# A Helical Minibinder against the P25–P55 Face of a Dihydrofolate Reductase

Part of this surface is greasy and part is charged or polar, and one small protein has to satisfy both. The target is dihydrofolate reductase from Erysipelotrichaceae, an enzyme that makes tetrahydrofolate. One of its helices presents P25, E26, L28, Y29, F31 and Q32. Loops beside it add F16, Q17, H19, M20, P21, H23, R52, P53, L54 and P55, and a second helix supplies S49 and I50. Oily side chains must be buried against oily partners, while R52 and the histidines call for polar or charged company.

The binder is a 66-residue minibinder that meets this face mainly with its helices 1 and 3. Structures and binding outcomes alike are computed, estimated from modelled interfaces; nothing here has been measured.

Target: MITCIVAMDEQAHIGFQGHMPWHIPEELYLFQQLTLHHTILMGRKTWESIGRPLPERKMLIASRTKHEYPYEQVQIVKDVTAILQYYQHSKEELMVCGGREIYQLSLPYAHRIYISIIKGIYPSDTSFPSYDESDFICMERIEYASFTWYYFQRKKDVSCDL

Starting binder: MKKKTEEELFEEAFEIFEKEAKKEFIAENGESSLEGPDGGQIYYNFLLSKMDEFEEIFEKLKKEQQ

Co-folded model of the target and the binder:
């Protein structure tokens, strides 16, 4: 099971390397609640901007040059495609948390997309990658004071109980 | 007895949490780190890594209200 989770502004800006901060307590909390006890996949630059492990989450860091970090819960992944192919057919959930390159690789495999649309437009040089939005259906929409949260599910992955 | 909404408890919990988290961030990184070009993002990511501490405070406040 592969879920892409992302926060973006009203023009799909996601920032990169320390340049898209919004200070929204409810979004921080929601991100934790949605990712807790799952495995996270992220790029090296996204990981370096966090700088420490997220508690109670296994972290897979995409890097071709780094061999390990000094944290038991953090593992380097050199072959992102192999990880995506494994989790595509697994009962376990992989939470894909950016950046743009990792989203771009992961979106063809994604069963779900969780999107926070932050009110306003922020300076940025990075946007969420294009994908075939017609492959997904909106399952849930929740309005918060500073953002709207969306849950999208891939149409071919919708279970039918007969 | 006046009962706070979950939103009011959330805001209270975040104020308590951030007061201590900001002190910790400054102790680890220096006060000037908040003012650099990347300071806001570094601080935001620090808070993200500490949200388990926020949740403990939030659950405690909810429990104390019954």
């Amino acid at each position: 099971m592969i879920t892409c989770i992302v926060a973006m502004d009203e023009q799909a800006h996601i920032g990169f390397q320390g340049h898209m901060p919004w200070h929204i307590p409810e979004e921080l909390y929601l991100f934790q609640q949605l990712t807790l006890h799952h495995t996270i996949l992220m790029g090296r630059k996204t990981w370096e901007s966090i700088g420490r492990p997220l508690p109670e989450r296994k972290m897979l860091i995409a890097s071709r040059t780094k061999h390990e970090y000094p944290y038991e819960q953090v593992q380097i992944v050199k072959d992102v495609t192999a990880i995506l192919q494994y989790y595509q057919h697994s009962k376990e959930e992989l939470m894909v948390c950016g950046g743009r390159e990792i989203y771009q690789l992961s979106l063809p495999y994604a069963h779900r997309i969780y999107i926070s649309i932050i009110k306003g437009i922020y300076p940025s040089d990075t946007s969420f990658p294009s994908y075939d939005e017609s492959d997904f259906i909106c399952m849930e929409r929740i309005e918060y004071a500073s953002f709207t949260w969306y849950y999208f599910q891939r149409k071919k992955d919708v279970s039918c109980d007969l | 007895m006046k009962k706070k909404t979950e939103e009011e408890l959330f805001e209270e919990a975040f104020e308590i949490f951030e007061k201590e988290a900001k002190k910790e961030f400054i102790a680890e990184n220096g006060e000037s780190s908040l003012e650099g070009p990347d300071g806001g993002q570094i601080y935001y990511n620090f808070l993200l890594s500490k949200m388990d501490e926020f949740e403990e405070i939030f659950e405690k406040l909810k429990k104390e209200q019954q």

Each mutant changes the working design, which is the best binder so far by prediction.

## 1. G40→E

G40 opens the binder's helix 3 and has no steady contact with the target. The mutation gives it a long, negatively charged side chain. True or false: binding changes very little?

Result: False; binding is predicted to improve, and E40 joins the working design. The contacts don't explain why. E40 makes no steady contact either, and the binder's Y44 loses the target's W22. A negative charge in the neighbourhood of H23 may help, but that is tentative.

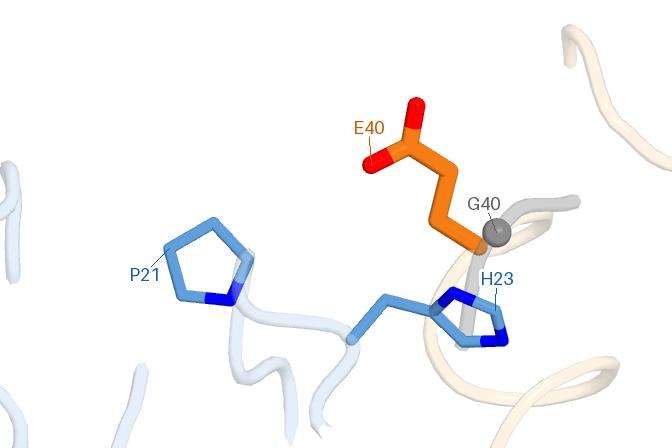
Close-up of G40→E, with the old side chain gray, the new one orange and the target's P21 and H23 blue. In every panel, a dashed line is a polar contact in that particular model; the text follows the consensus of the predictions, so the two can differ.

## 2. S49→I

The binder's S49, on helix 3, rests against the target's R52. The mutation swaps a small polar side chain for a larger, oily one. If this were the only difference from the working design, would binding remain the same?

Result: No, it is predicted to increase, and I49 is carried forward. I49 keeps R52 and adds the target's I50, a match of oily with oily that probably helps. It outweighs some losses: F14 leaves L28, and N45 gives up its side-chain contacts with the target's own S49.

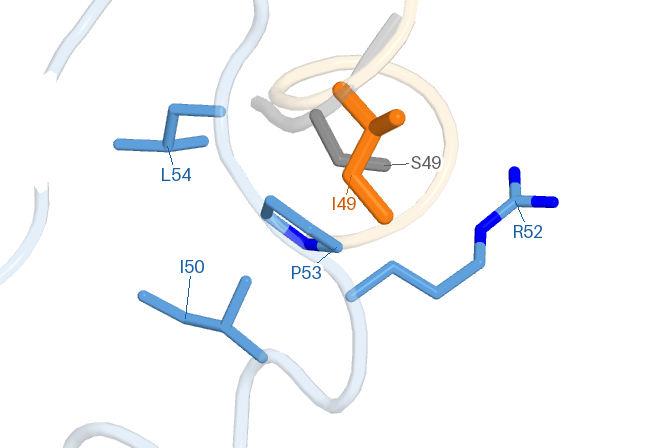
Close-up of S49→I beside the target's I50, R52, P53 and L54.

## 3. D38→S

D38 sits in the loop before helix 3 and hydrogen-bonds to the target's H19. Serine is shorter and uncharged. Any binding benefit from the mutation?

Result: No benefit, no harm, according to the prediction; the working design keeps D38. S38 has no steady contact with the target, so the bond to H19 disappears at no visible cost. It was probably contributing little.

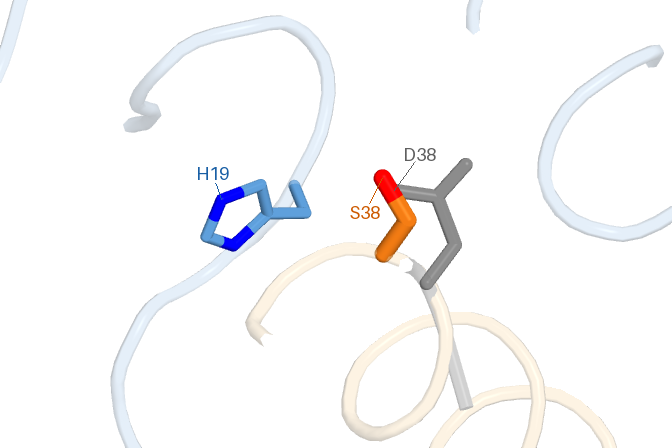
Close-up of D38→S beside the target's H19.

## 4. M51→E

M51 lies mid-interface on helix 3, against the target's L28, Y29 and Q32. The mutation puts a negative charge where a flexible, oily side chain was. Would the mutant hold the target more firmly?

Result: No, far less firmly, by prediction, and M51 stays. The model no longer places the binder with any confidence, so E51 has no contacts worth reading. The likely reason is that a charge is costly to bury against L28 and Y29.

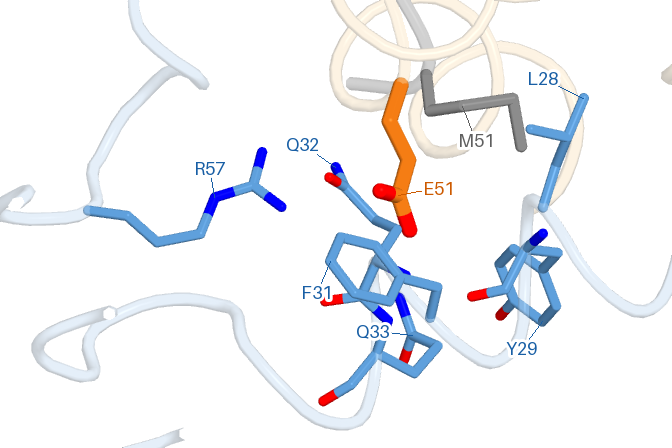
Close-up of M51→E, the mutant laid onto the earlier design's pose, with the target's L28, Y29, F31, Q32, Q33 and R57.

## 5. F14→M

F14, on helix 1, leans on the target's P25. Methionine is also oily, but it is flexible and has no ring. In terms of binding, is this mutant an improvement or a regression?

Result: Neither; it is predicted to perform on par, and F14 stays. M14 keeps P25 and adds E26. Around it, E18 reaches H23 and P25 and E28 pairs with R52, but F10 loses P25 and F58 loses Y29. These gains and losses may roughly cancel.

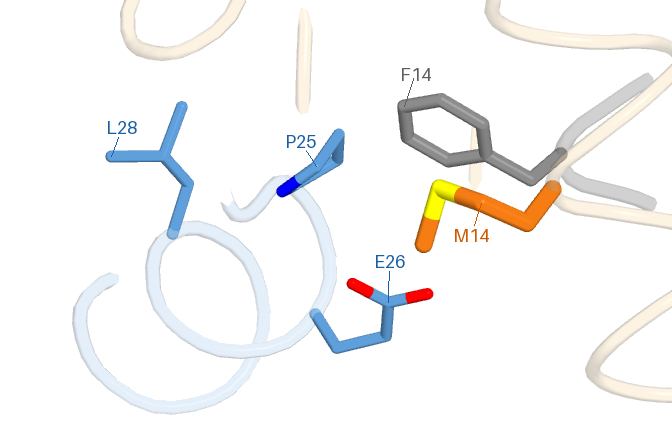
Close-up of F14→M beside the target's P25, E26 and L28.

## 6. Q41→D

Q41, in the first turn of helix 3, touches the target's H19, and its side chain hydrogen-bonds to the backbone of M20. Aspartate is shorter and negatively charged. True or false: binding changes very little?

Result: False; the prediction is better binding, and D41 enters the working design. D41 still touches H19 but now hydrogen-bonds to H23, and E28 forms a salt bridge with R52. An acid probably suits this histidine-lined corner.

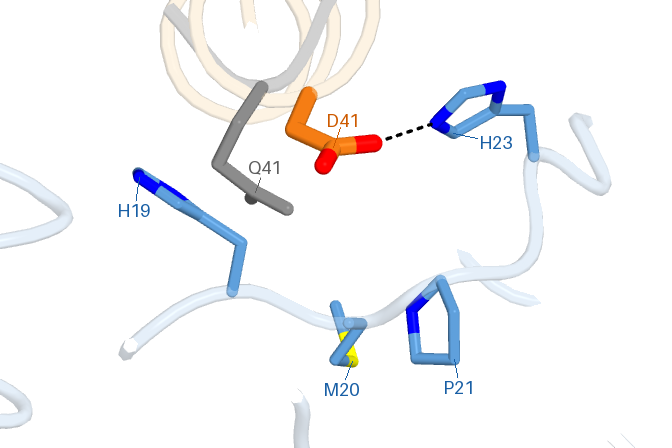
Close-up of Q41→D beside the target's H19, M20, P21 and H23.

## 7. E40→N

E40 now rests against the target's H23. Asparagine is shorter and carries no charge. If this were the only difference from the working design, would binding remain the same?

Result: No, it is predicted to decrease, so E40 stays. N40 only grazes P21. D41 trades its bond with H23 for one to the backbone of M20, while N45 gains I50 and L47 gains H23. Those additions don't make up the difference, perhaps because N40 lacks the length and charge to engage H23.

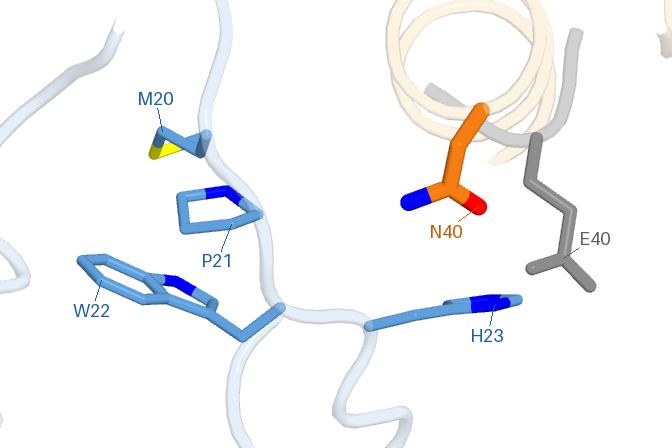
Close-up of E40→N beside the target's M20, P21, W22 and H23.

## 8. F14→W and E55→V

Two mutations come together. F14 on helix 1 touches the target's P25; tryptophan offers a larger aromatic surface. E55 on helix 3 lies against Y29 and hydrogen-bonds to Q32 and Q33; valine is small and oily. Any binding benefit from the pair?

Result: Yes, a predicted benefit, and both are kept. W14 still meets P25, and V55 still meets Y29 but without the two glutamine bonds. N45 gains I50 and D52 loses P55. Greasier contact with Y29 and P25 may be the reason, though the mutant can't show which mutation matters.

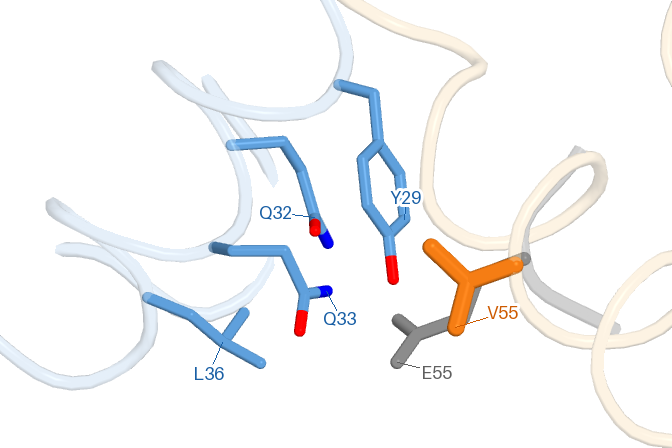
Close-up of E55→V beside the target's Y29, Q32, Q33 and L36.

## 9. L48→Y

L48, on helix 3, is surrounded by the target's L28, F31, I50 and L54. Tyrosine is bulkier and carries a hydroxyl group. Would the mutant hold the target more firmly?

Result: No, less firmly, by prediction, and L48 stays. Y48 keeps L28 and F31 and picks up M20, but loses I50 and L54. N45 also leaves I50, though it gains a hydrogen bond to H19. Tyrosine is probably too large and too polar for this oily pocket.

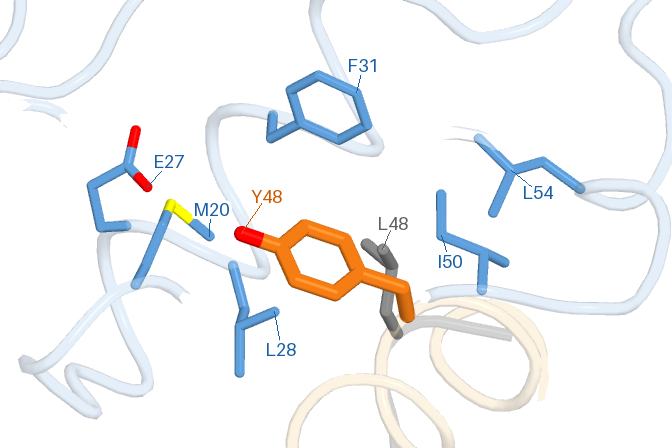
Close-up of L48→Y beside the target's M20, E27, L28, F31, I50 and L54.

## 10. W14→L and E28→K

Again two mutations arrive together. W14 rests on the target's P25, and leucine would shrink it. E28, near the end of helix 1, forms a salt bridge with R52, and lysine would reverse its charge. In terms of binding, is this an improvement or a regression?

Result: A regression, and a large one, in the prediction; W14 and E28 stay. L14 still touches P25, but K28 now sets positive charge beside positive R52. F10 also loses P25, and F46 loses R52. The repulsion is a plausible cause, though the two mutations aren't separated.

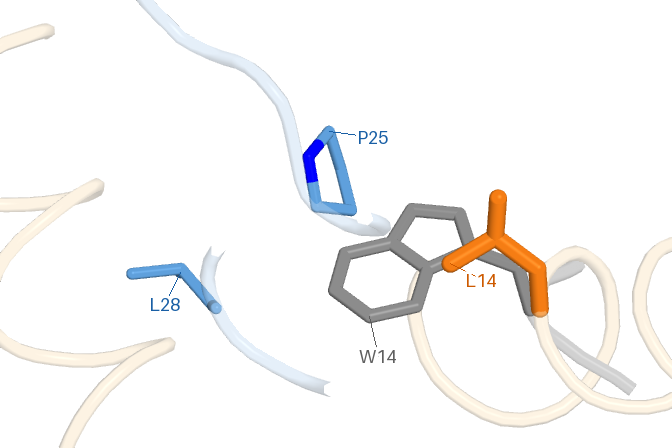
Close-up of W14→L beside the target's P25 and L28.

## 11. D41→K

In the current model D41 touches the target's H19, without its earlier bond to H23. Lysine is longer and positively charged. True or false: binding changes very little?

Result: True, as far as the prediction goes; D41 stays. K41 keeps H19, while W14 gains L28, and Y43 and L47 both reach H23. Those extra contacts may offset the loss of an acid near the histidines.

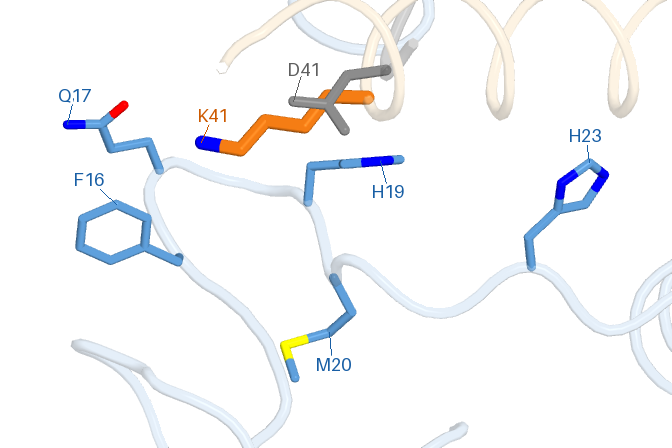
Close-up of D41→K beside the target's F16, Q17, H19, M20 and H23.

## 12. M51→E, in the updated design

The mutation from section 4 returns, now alongside D41, W14 and V55. M51 still covers the target's L28, Y29 and Q32. If this were the only difference from the working design, would binding remain the same?

Result: No, it is predicted to fall sharply, and M51 stays. Once more the model can't settle on a pose. The improved surroundings don't rescue the mutant, which fits the idea that a buried charge is the problem.

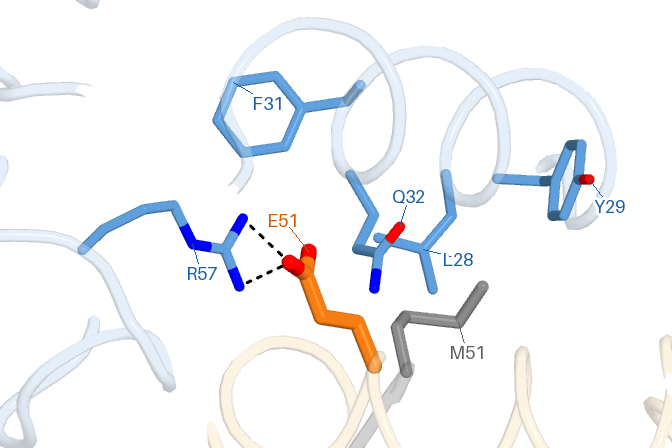
Close-up of M51→E in the updated design, with the target's L28, Y29, F31, Q32 and R57.

## 13. L47→K and F54→H

On helix 3, L47 only brushes the target's L28, while F54 sits firmly against Y29. Lysine brings a charge; histidine keeps a ring but is smaller and more polar. Any binding benefit from the pair?

Result: None. It's a predicted liability, and both old residues stay. K47 brushes L28 much as before, but H54 hardly meets Y29. N45 also loses I50 and I49 loses R52, while Y44 gains W22. The weakened contact with Y29 is the likelier culprit, but the pair isn't separated.

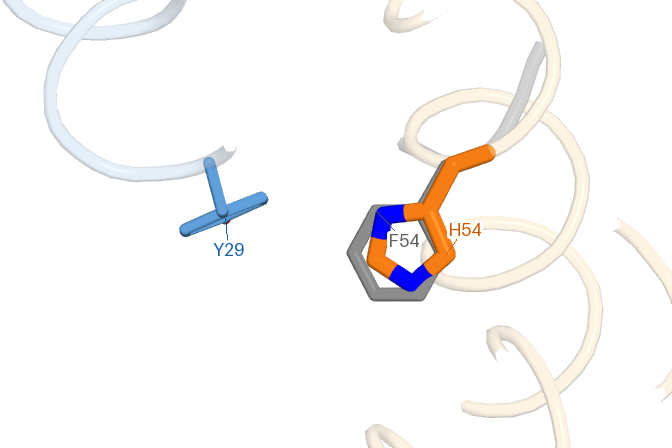
Close-up of F54→H beside the target's Y29.

## 14. D38→F

D38 no longer has a steady contact with the target. Phenylalanine would place a large aromatic ring in this loop. Would the mutant hold the target more firmly?

Result: Yes, more firmly, by prediction, and F38 joins the working design. It lies against F16, Q17 and H19; nearby, I42 gains H19 and D52 gains P55. The likely reason is that a large oily side chain covers surface that the aspartate left open.

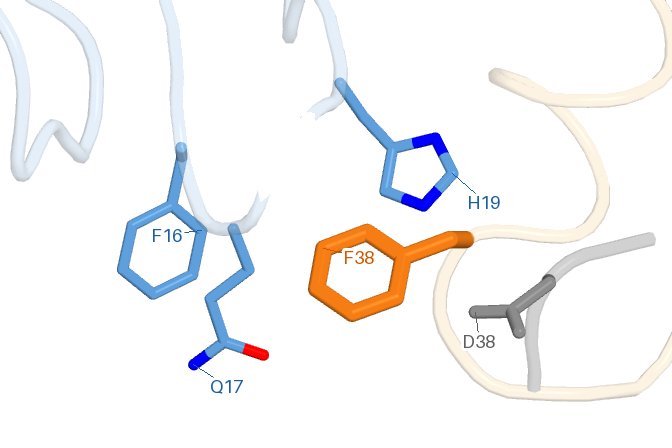
Close-up of D38→F beside the target's F16, Q17 and H19.

## 15. F10→I

F10, on helix 1, touches the target's P25, E26 and Y29. Isoleucine is still oily, but smaller and not aromatic. In terms of binding, is this mutant an improvement or a regression?

Result: A regression, predicted to be large, and F10 stays. The binder loses its confidently modelled pose, so I10's contacts can't be read. Oiliness alone seems not to be enough here; the size or the ring of F10 probably matters.

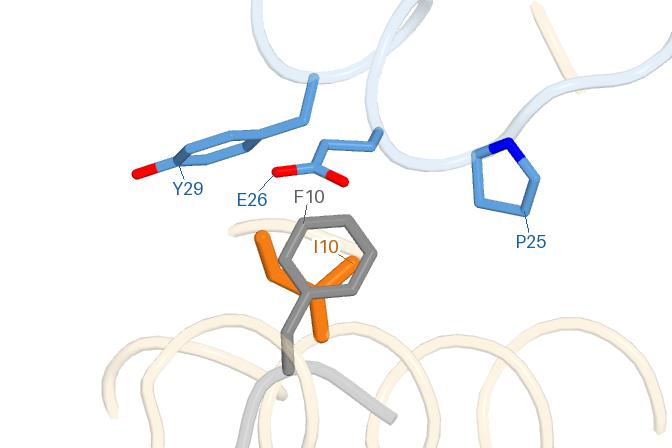
Close-up of F10→I beside the target's P25, E26 and Y29.

## 16. E40→G

E40 now both touches and hydrogen-bonds to the target's H23. This mutation restores the original glycine. True or false: binding changes very little?

Result: False; binding is predicted to deteriorate, and E40 stays. G40 has only a backbone hydrogen bond to H23. D41 loses its own bond to H23 and I42 leaves H19, while Y44 gains M20. The missing acidic side chain probably explains the drop.

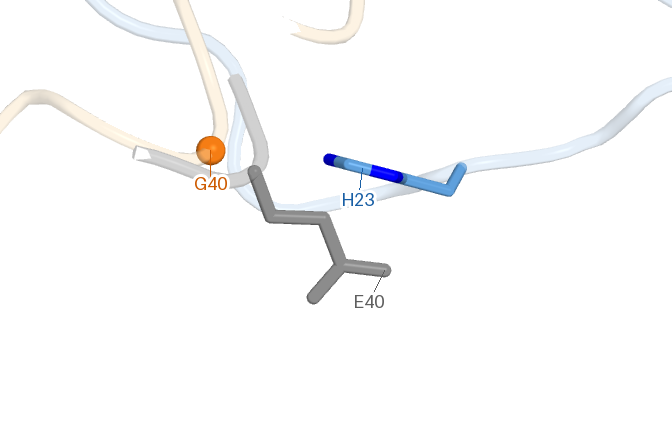
Close-up of E40→G beside the target's H23.

## The best design

The overall best is the working design from section 14, with F14→W, D38→F, G40→E, Q41→D, S49→I and E55→V. It is predicted to bind far better than the starting binder.

Final binder: MKKKTEEELFEEAWEIFEKEAKKEFIAENGESSLEGPFGEDIYYNFLLIKMDEFVEIFEKLKKEQQ

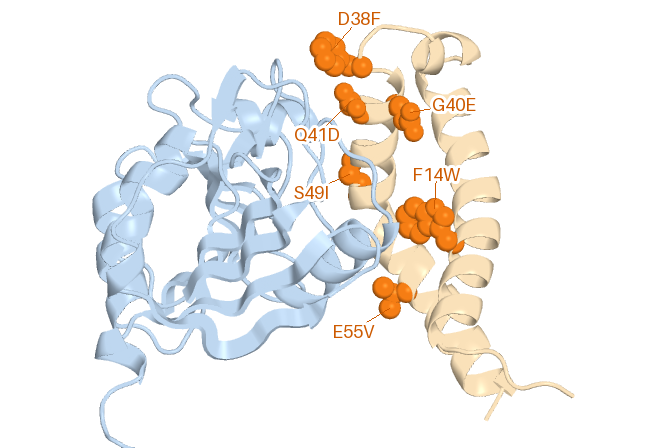
The whole final complex, with the target pale blue, the binder pale orange and the side chains that differ from the start as orange spheres.

## What this target wants from a binder

The predictions favor an oily core facing the target's L28 and Y29. M51 is its most sensitive tested position: glutamate fails there in two backgrounds. F10 needs more than oiliness, since isoleucine is also heavily penalized. L48 suits its pocket better than tyrosine does. F54 appears to want a full aromatic ring against Y29, though its only test came paired with L47→K.

At the edges, I49 does well against I50 and R52, and F38 against F16, Q17 and H19, where serine and aspartate add little. Position 14 tolerates phenylalanine or methionine equally; tryptophan there, and valine at 55, are supported only as a pair.

Charge matters near H23 and R52. Glutamate at 40 beats both glycine and asparagine. Position 41 is less clear: aspartate improves on glutamine, yet lysine later does about as well as aspartate. Near R52, an acid at 28 makes sense, and the one mutant with lysine there fares badly, although W14 changed with it.

What to avoid, then, is charge buried against L28 and Y29, shrinking F10, and probably more positive charge beside R52.